The site on ribosomal RNA large subunit methyltransferase H from Lentisphaera posed a mixed chemical problem. Aromatic and methionine side chains, which call for nonpolar cover, lay beside charged and polar groups that are costly to bury without a partner. A 94-residue minibinder was varied against this surface, and each round was compared with the parent, the best design up to that point. All structures and binding effects came from computation, and none was measured.

Target sequence: MIRVDFLVIGKTKEKWIQTGIDKYLKRLKPYANLTLKELPDQAVDKRKDSKILQAVSSRDLLILLDEKGLEFASVEGAKWLEKKAHHCSGKLIFVVGSAYGFTEEEYSRANHTLSLSKMTFTHEMVRVFFLEQLYRMLSIQKGTPYHHV

Starting binder sequence: SEFERFFRALLAWSEEEESEYAIREKGGDPFYRAELAENGITDDEGAARIRATVSRIRAIVRRRLDGGGEDDEFTLDEFAVLRVLARKAALAAQ

Predicted structure:
Amino acid sequence: MIRVDFLVIGKTKEKWIQTGIDKYLKRLKPYANLTLKELPDQAVDKRKDSKILQAVSSRDLLILLDEKGLEFASVEGAKWLEKKAHHCSGKLIFVVGSAYGFTEEEYSRANHTLSLSKMTFTHEMVRVFFLEQLYRMLSIQKGTPYHHV
Amino acid sequence: SEFERFFRALLAWSEEEESEYAIREKGGDPFYRAELAENGITDDEGAARIRATVSRIRAIVRRRLDGGGEDDEFTLDEFAVLRVLARKAALAAQ
Repeated sequence: MIRVDFLVIGKTKEKWIQTGIDKYLKRLKPYANLTLKELPDQAVDKRKDSKILQAVSSRDLLILLDEKGLEFASVEGAKWLEKKAHHCSGKLIFVVGSAYGFTEEEYSRANHTLSLSKMTFTHEMVRVFFLEQLYRMLSIQKGTPYHHV
Repeated sequence: SEFERFFRALLAWSEEEESEYAIREKGGDPFYRAELAENGITDDEGAARIRATVSRIRAIVRRRLDGGGEDDEFTLDEFAVLRVLARKAALAAQ
């Protein structure tokens, strides 16, 4: 099973989003060793230590979820994810930024930047929609029909 | 809040798109059919299921905008469709 850390900035305040997060975390258990971590809700301050970078080791792949990142169709994303998981000795770490985005240091350390869409979702919506997309990609990899259920 | 604005944009868009759903079998929206295929929906039964899911989403969103304290939850299918609708609503707003 792949090891995934999912980092978000601040608590999820919207109940409909938190409920969706919980549903997808449960559905993801057979496919991934996934841990959701809520980091302190802080304004971006380039003079402060990055809590994101403190969670990343040299063996880990850091992937930022950002509007400017690469966007994949679900099948292409599933192949991309499988390849990265196969060649990673650590964890795949996906990060949803705050409303203020990522620091230059965080961009410099990132191995990849991905986009769910070229349009702006709120940072809380990205949390549940990323988990939906992750579930879809892993279901494709296992040949388990998600769209057929 | 930004969620209220988002939900109002979604309702405004989906009402217009619901009218287009009624006629799409005749000429088809190639982009919509491509979206259905990407989500594993490749026939008319799948399209009808998406239409029903959109109707449920709209009902939930309307109740929330009316100040309802209901704890309505979206299903997994509804979250998948909601992501697609949110993308289309954001494009239409530009």

In the starting model, the binder's first helix lay against target Trp16, Thr122 and Met125. Its fifth helix ran from target Tyr24 past Phe129 to Met119, and the loop before that helix formed salt bridges with target Lys15 and Lys23.

## Round 1: p.Gly40Ser

When p.Gly40Ser was introduced into the parent, predicted binding was essentially unchanged. Gly40, in a binder loop, had no persistent target contact, and serine only grazed target His148 and Val149. So marginal a contact apparently added little, and the starting design remained the parent.

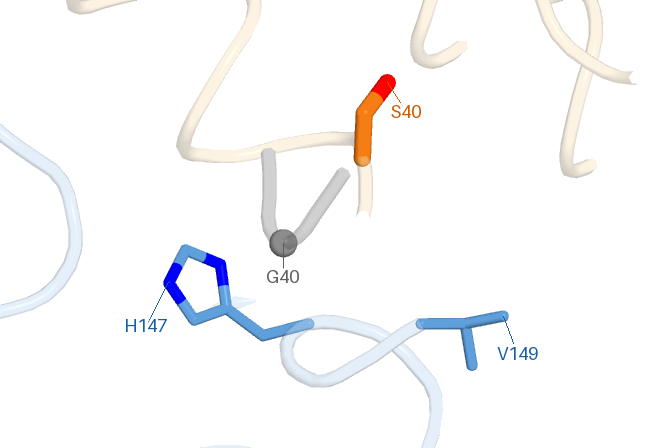
Binder p.Gly40Ser near target His147 and Val149, with the old side chain in gray, the new one in orange and target residues in blue. Dashes in these pictures mark polar contacts in a single prediction; only those that persist from model to model count as bonds in the text.

## Round 2: p.Phe3Ile + p.Lys26Phe

Predicted binding by the p.Phe3Ile + p.Lys26Phe variant far surpassed that of the parent. In the first helix, the smaller Ile3 kept phenylalanine's contacts with target Glu14, Trp16, Thr122 and Met125 but no longer reached Ile17 or Glu124. Position 26, in the second helix, made no lasting target contact with either residue.

The binder shifted on the target, bringing its Phe31 against target Ile140 and its Glu38 against target Pro145. This repositioning may explain the gain, but neither substitution could be credited alone. The variant became the parent.

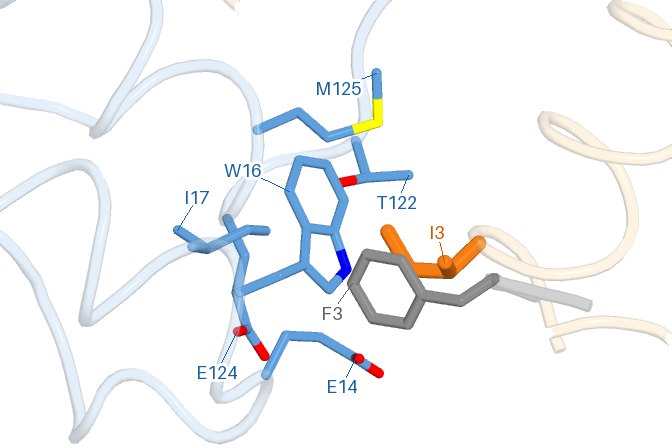
Binder p.Phe3Ile with target Glu14, Trp16, Ile17, Thr122, Glu124 and Met125.

## Round 3: p.Arg87Gln

The p.Arg87Gln substitution produced about the same modelled binding. In the parent, Arg87 of the fifth helix formed a salt bridge with target Glu71, whereas neutral glutamine rested against target Phe121. Binder Glu38 also left target Pro145. Either the ion pair was worth little or the new packing offset its loss. The parent was retained.

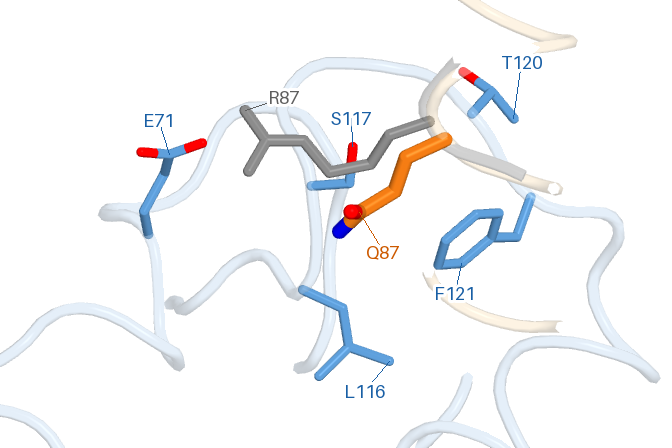
Binder p.Arg87Gln with target Glu71, Leu116 and Phe121.

## Round 4: p.Phe74Tyr

The next substitution, p.Phe74Tyr, hurt predicted binding. Both rings lay against target Trp16 from the loop before the fifth helix. With tyrosine, however, binder Glu73 lost target Thr19, binder Leu82 lost target Phe129 and binder Glu38 lost target Pro145, despite new contacts from binder Phe31 and Glu70. The added hydroxyl may have been hard to accommodate at this nonpolar contact, and phenylalanine was kept.

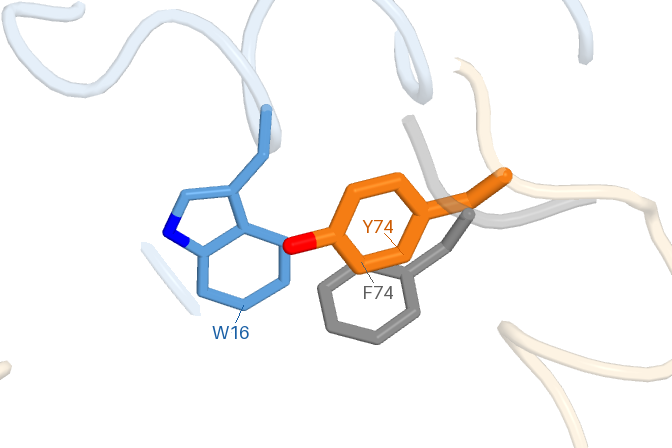
Binder p.Phe74Tyr beside target Trp16.

## Round 5: p.Ala80Asn

The p.Ala80Asn variant showed far poorer predicted binding. Ala80, in the fifth helix, lightly touched target Tyr24 and Glu132, and asparagine added only a glancing contact with Arg136. The bridge from binder Arg87 to target Glu71 disappeared, as did the Glu38 contact. Those losses had been tolerated in round 3, so a likelier cause was a larger, polar group confined without a hydrogen-bond partner. The variant was discarded.

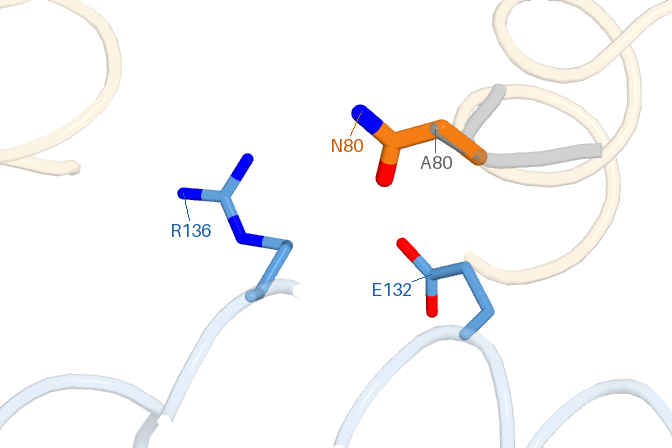
Binder p.Ala80Asn with target Glu132 and Arg136.

## Round 6: p.Phe74Tyr + p.Leu76Lys

With p.Phe74Tyr + p.Leu76Lys engineered in, the binder was predicted to be a much looser partner. Tyr74 stayed on target Trp16 and gained a backbone hydrogen bond to Lys23. Leu76, in the fifth helix, had packed against target Lys23, Tyr24 and Arg27, with a backbone hydrogen bond to Tyr24; lysine retained only Arg27. Binder Glu73 lost target Thr19 and its salt bridge to Lys23.

The decline exceeded that for Tyr74 alone, suggesting a further cost from replacing leucine with a positive charge beside two basic target residues. Neither substitution was kept.

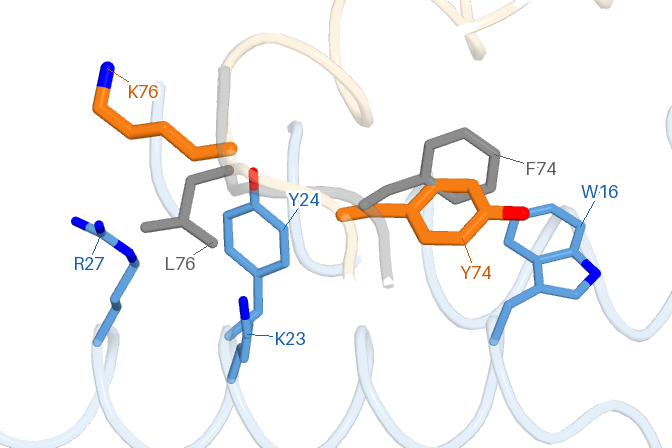
Binder p.Phe74Tyr + p.Leu76Lys with target Trp16, Lys23, Tyr24 and Arg27.

## Round 7: p.Arg83Tyr

Introducing p.Arg83Tyr into the parent improved predicted binding. Arg83, in the fifth helix, had formed a salt bridge with target Glu132 but also sat near the like charge of Arg136. Tyrosine gave up the bridge, kept contact with target Phe129 and Gln133, reached Phe121 and hydrogen-bonded to the Leu116 backbone. A neutral ring with a satisfied hydroxyl plausibly suited this aromatic patch while removing the repulsion.

Elsewhere, binder Tyr32 met target His147, and binder Glu35 hydrogen-bonded to the backbone of target Tyr146 and His147. The Glu38 contact and the Leu76 backbone hydrogen bond were lost. This variant became the parent.

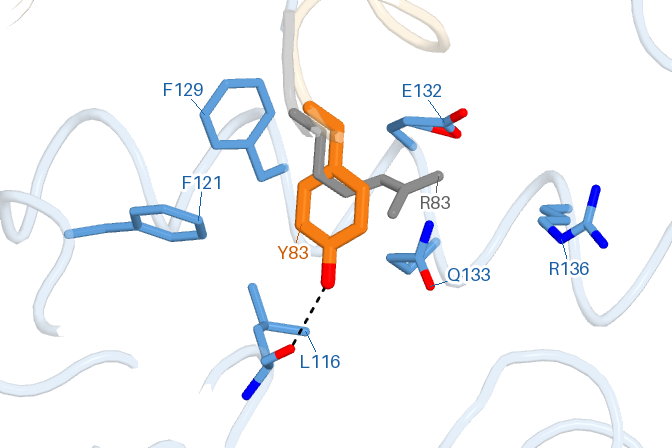
Binder p.Arg83Tyr with target Leu116, Phe121, Phe129, Glu132, Gln133 and Arg136.

## Round 8: p.Arg64Met

Computed binding by the p.Arg64Met variant resembled that of the parent. Arg64, in the fourth helix, only brushed target Glu14 and Trp16, while methionine settled against Trp16. Further nonpolar cover of a ring already contacted by the binder seemed to offer little, and arginine stayed.

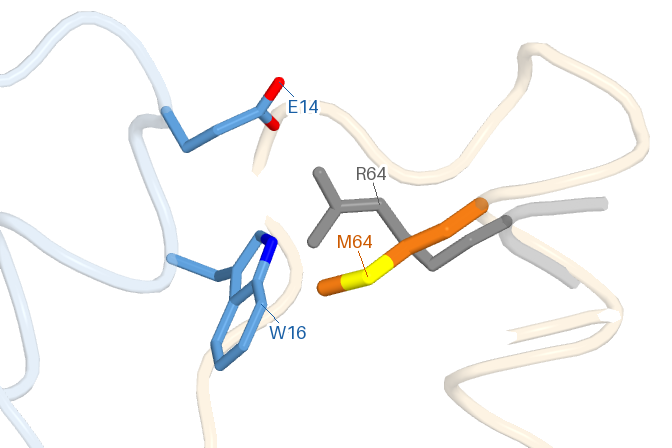
Binder p.Arg64Met with target Glu14 and Trp16.

## Round 9: p.Phe74Tyr

In the parent carrying Tyr83, p.Phe74Tyr produced weaker predicted binding. The ring again remained on target Trp16. Binder Phe6, Pro30 and Phe31 gained contacts, but binder Tyr32 and Glu35 lost packing against target His147, and binder Ala86 left target Phe121. The same result in two backgrounds suggested that the hydroxyl disturbed how the binder sat, and Phe74 was retained.

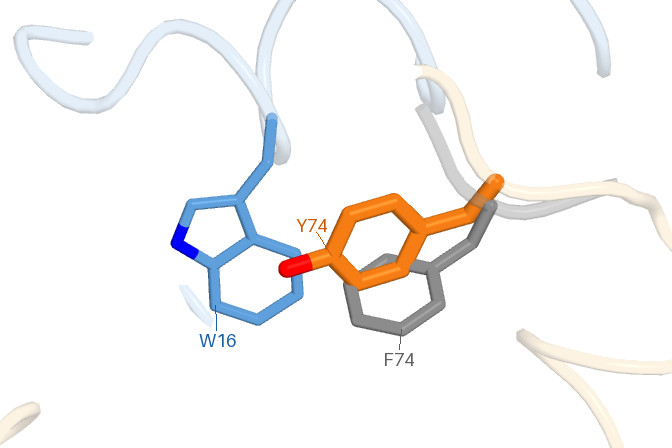
Binder p.Phe74Tyr next to target Trp16.

## Round 10: p.Glu73Lys

The charge reversal p.Glu73Lys was predicted to impair binding. Glu73, in the same binder loop, had touched target Thr19 and formed a salt bridge with Lys23. Lysine kept only the Thr19 contact, probably because attraction to Lys23 had turned to repulsion. Binder Tyr32 also lost target His147, and binder Glu35 lost its hydrogen bond to the target Tyr146 backbone. The parent stood.

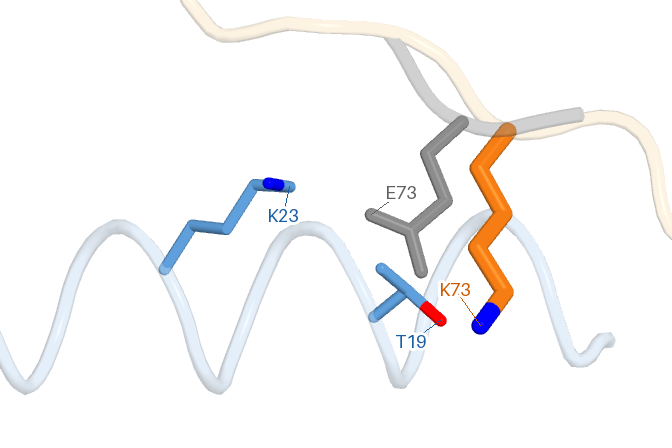
Binder p.Glu73Lys with target Thr19 and Lys23.

## Round 11: p.Ala80Met

The p.Ala80Met variant showed poorer modelled binding. In this parent, Ala80 skimmed target Tyr24, Glu132, Tyr146 and His147. Methionine traded the last two for a faint contact with Arg136, and binder Tyr32 lost target His147. Because both a polar and a nonpolar replacement had fared worse than alanine, limited room was the simplest inference. Alanine was kept.

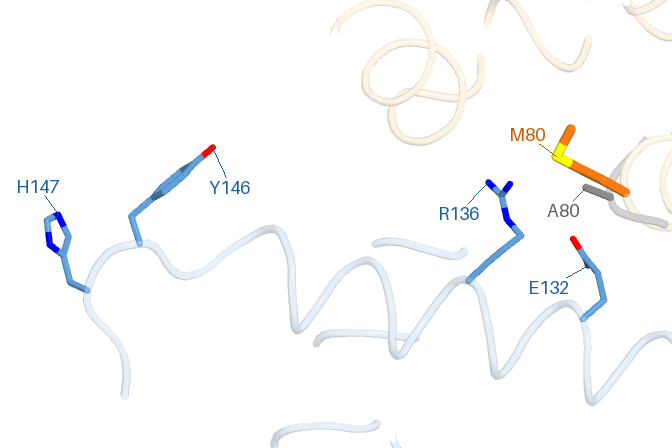
Binder p.Ala80Met with target Glu132, Arg136, Tyr146 and His147.

## Round 12: p.Arg64Ser + p.Asp71Asn

A binder carrying p.Arg64Ser + p.Asp71Asn was predicted to hold the target about as tightly as the parent. Serine gave up arginine's light contacts with target Glu14 and Trp16. In the binder loop, Asn71 only grazed target Lys15, with which aspartate had formed a salt bridge, and binder Gln94 left target Met119. Unless the substitutions offset each other, neither that bridge nor the Arg64 side chain contributed much. Neither substitution was adopted.

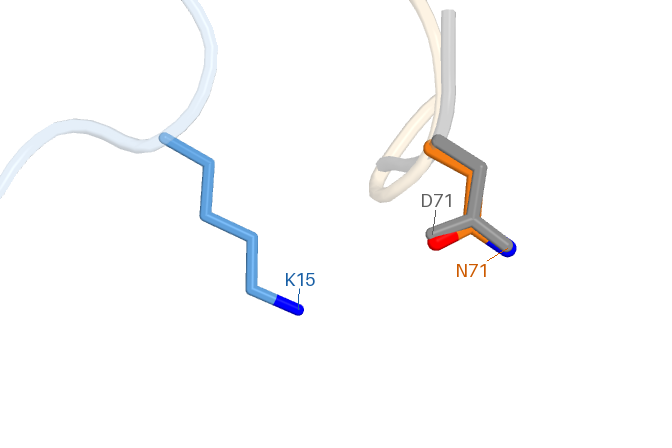
Binder p.Asp71Asn beside target Lys15.

## Round 13: p.Leu91Glu

When p.Leu91Glu was introduced, expected binding remained much the same. Leu91, near the end of the fifth helix, lay against target Met119, which glutamate scarcely reached. The charge was perhaps tolerated because it could face solvent at the rim of the interface. The parent did not change.

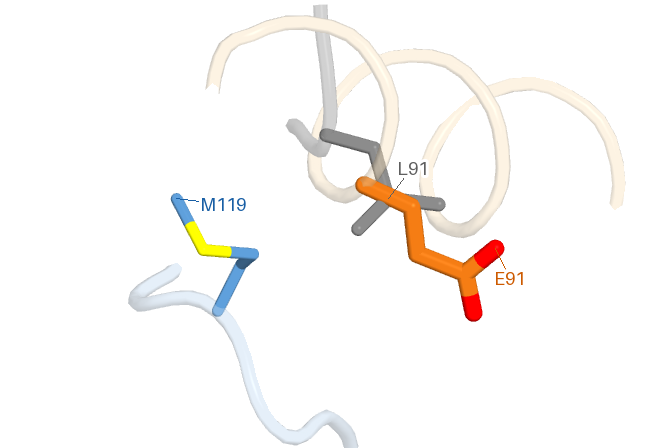
Binder p.Leu91Glu beside target Met119.

## Round 14: p.Ile3His + p.Trp13Phe + p.Ala89Val

Predicted binding by the p.Ile3His + p.Trp13Phe + p.Ala89Val variant exceeded that of the parent. Ile3 had packed against target Glu14, Trp16 and Met125. Histidine left Trp16, kept the others, extended to Ile17, Thr122 and Glu124, and hydrogen-bonded to Glu14 and Thr122. Its ring could both pack and pair with polar groups, a plausible match for this mixed patch.

Binder positions 13, in a loop, and 89, in the fifth helix, made no consistent target contact before or after. His3 thus offered the most direct explanation, but it was not tested alone. All three substitutions were carried forward.

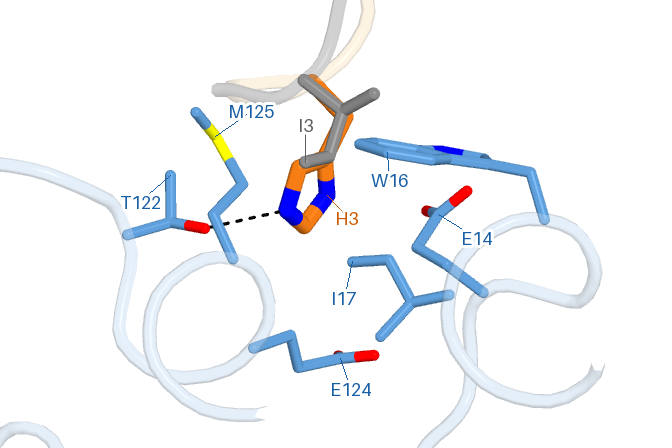
Binder p.Ile3His with target Glu14, Trp16, Ile17, Thr122, Glu124 and Met125.

## Round 15: p.Glu35Asn + p.Asn39Glu

Together, p.Glu35Asn + p.Asn39Glu produced essentially unaltered binding in the model. Glu35, in the third helix, had packed against target Pro145, Tyr146 and Val149 and hydrogen-bonded to the Tyr146 and His147 backbone; asparagine kept only Pro145. In the same helix, position 39 exchanged a light touch on target Val149 for a hydrogen bond to His148.

Binder Ala80 and Val81 gained contacts with this target tail, while binder Asp77 lost one. Gains and losses may have balanced, and the parent was retained.

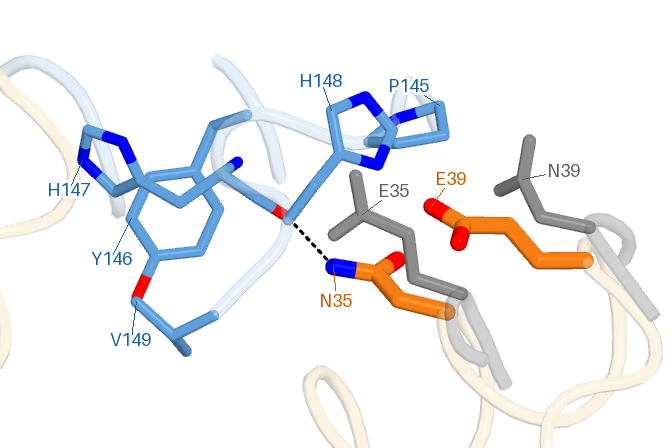
Binder p.Glu35Asn + p.Asn39Glu with target Pro145, Tyr146, His147, His148 and Val149.

## Round 16: p.Phe74Ala + p.Leu82Val + p.Gln94Leu

The combination p.Phe74Ala + p.Leu82Val + p.Gln94Leu severely reduced predicted binding. Ala74 no longer reached target Trp16. Leu82, in the fifth helix, had spanned target Trp16 and Phe129, whereas the shorter valine only grazed Trp16. At the binder's C-terminus, leucine lost glutamine's contact with target Met119.

The binder moved, breaking the hydrogen bond from its His3 to target Glu14 and the contacts of its Glu35 with target Pro145 and the Tyr146 backbone. Uncovering Trp16 was a likely cause, although individual effects were not separated. The variant was discarded.

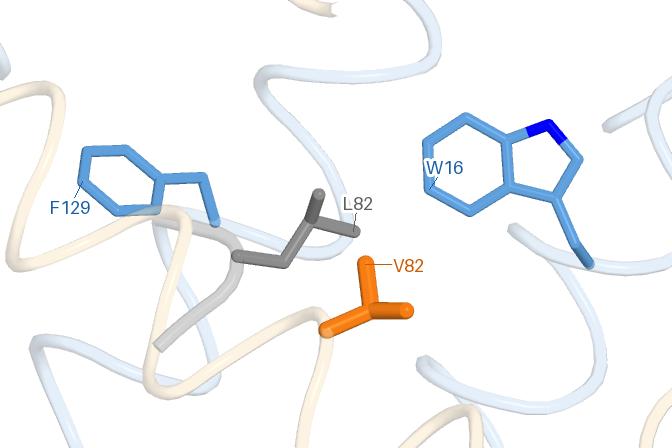
Binder p.Leu82Val with target Trp16 and Phe129.

## Round 17: p.Ala90Leu

The p.Ala90Leu variant showed little change in predicted binding. Ala90, in the fifth helix, lay against target Met119. Leucine contacted target Phe121 instead, while binder Ala86 lost that ring. The added bulk appeared only to exchange nonpolar contacts, and it was not adopted.

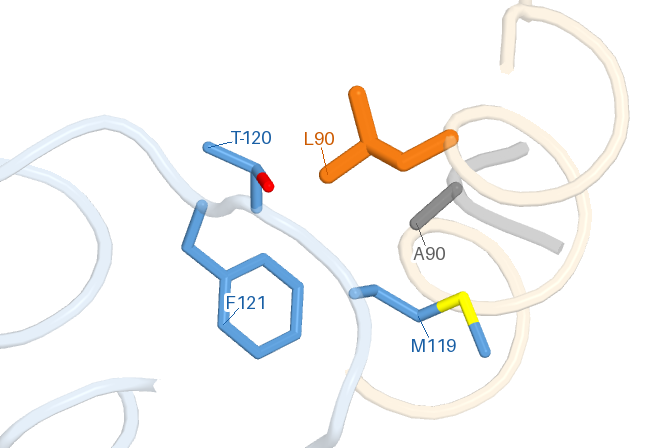
Binder p.Ala90Leu with target Met119, Thr120 and Phe121.

## The final design and the target's preferences

The best design came from round 14 and differed from the start by p.Phe3His + p.Trp13Phe + p.Lys26Phe + p.Arg83Tyr + p.Ala89Val. Its interface was modelled with confidence, and its predicted binding was far better than that of the starting binder.

Final binder sequence: SEHERFFRALLAFSEEEESEYAIREFGGDPFYRAELAENGITDDEGAARIRATVSRIRAIVRRRLDGGGEDDEFTLDEFAVLYVLARKVALAAQ

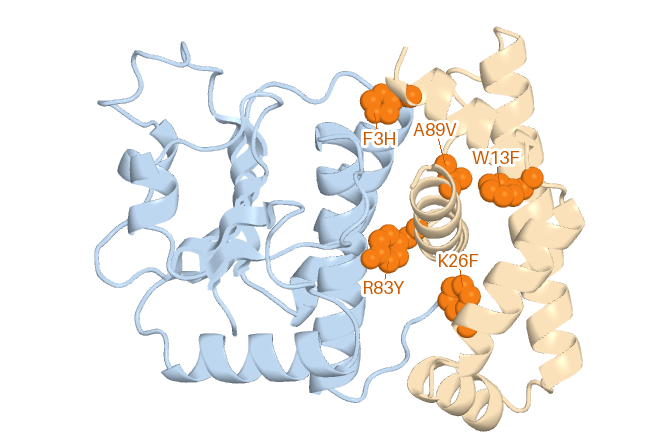
The final complex, with the target in pale blue, the binder in pale orange and side chains that differ from the start as orange spheres.

The predictions favored substantial nonpolar cover of target Trp16 and Phe129, supplied by binder Phe74 and Leu82 alongside the untested Phe7 and Phe79. They also favored leucine at binder position 76 against target Tyr24, an acid at 73 facing target Lys23, a small alanine at 80, and tyrosine at 83 between target Phe121 and Phe129, hydrogen-bonded to the Leu116 backbone. Histidine at binder position 3, paired with target Glu14 and Thr122, was supported only as part of a combined change. Binder positions 35, 39, 40, 64, 71, 87, 90 and 91 tolerated the replacements tried, some only in pairs.

The predictions weighed against a hydroxyl on the binder ring at 74, larger side chains at 80, positive charge near target Lys23 and Arg27, and, less certainly, shortening the nonpolar side chains that covered target Trp16.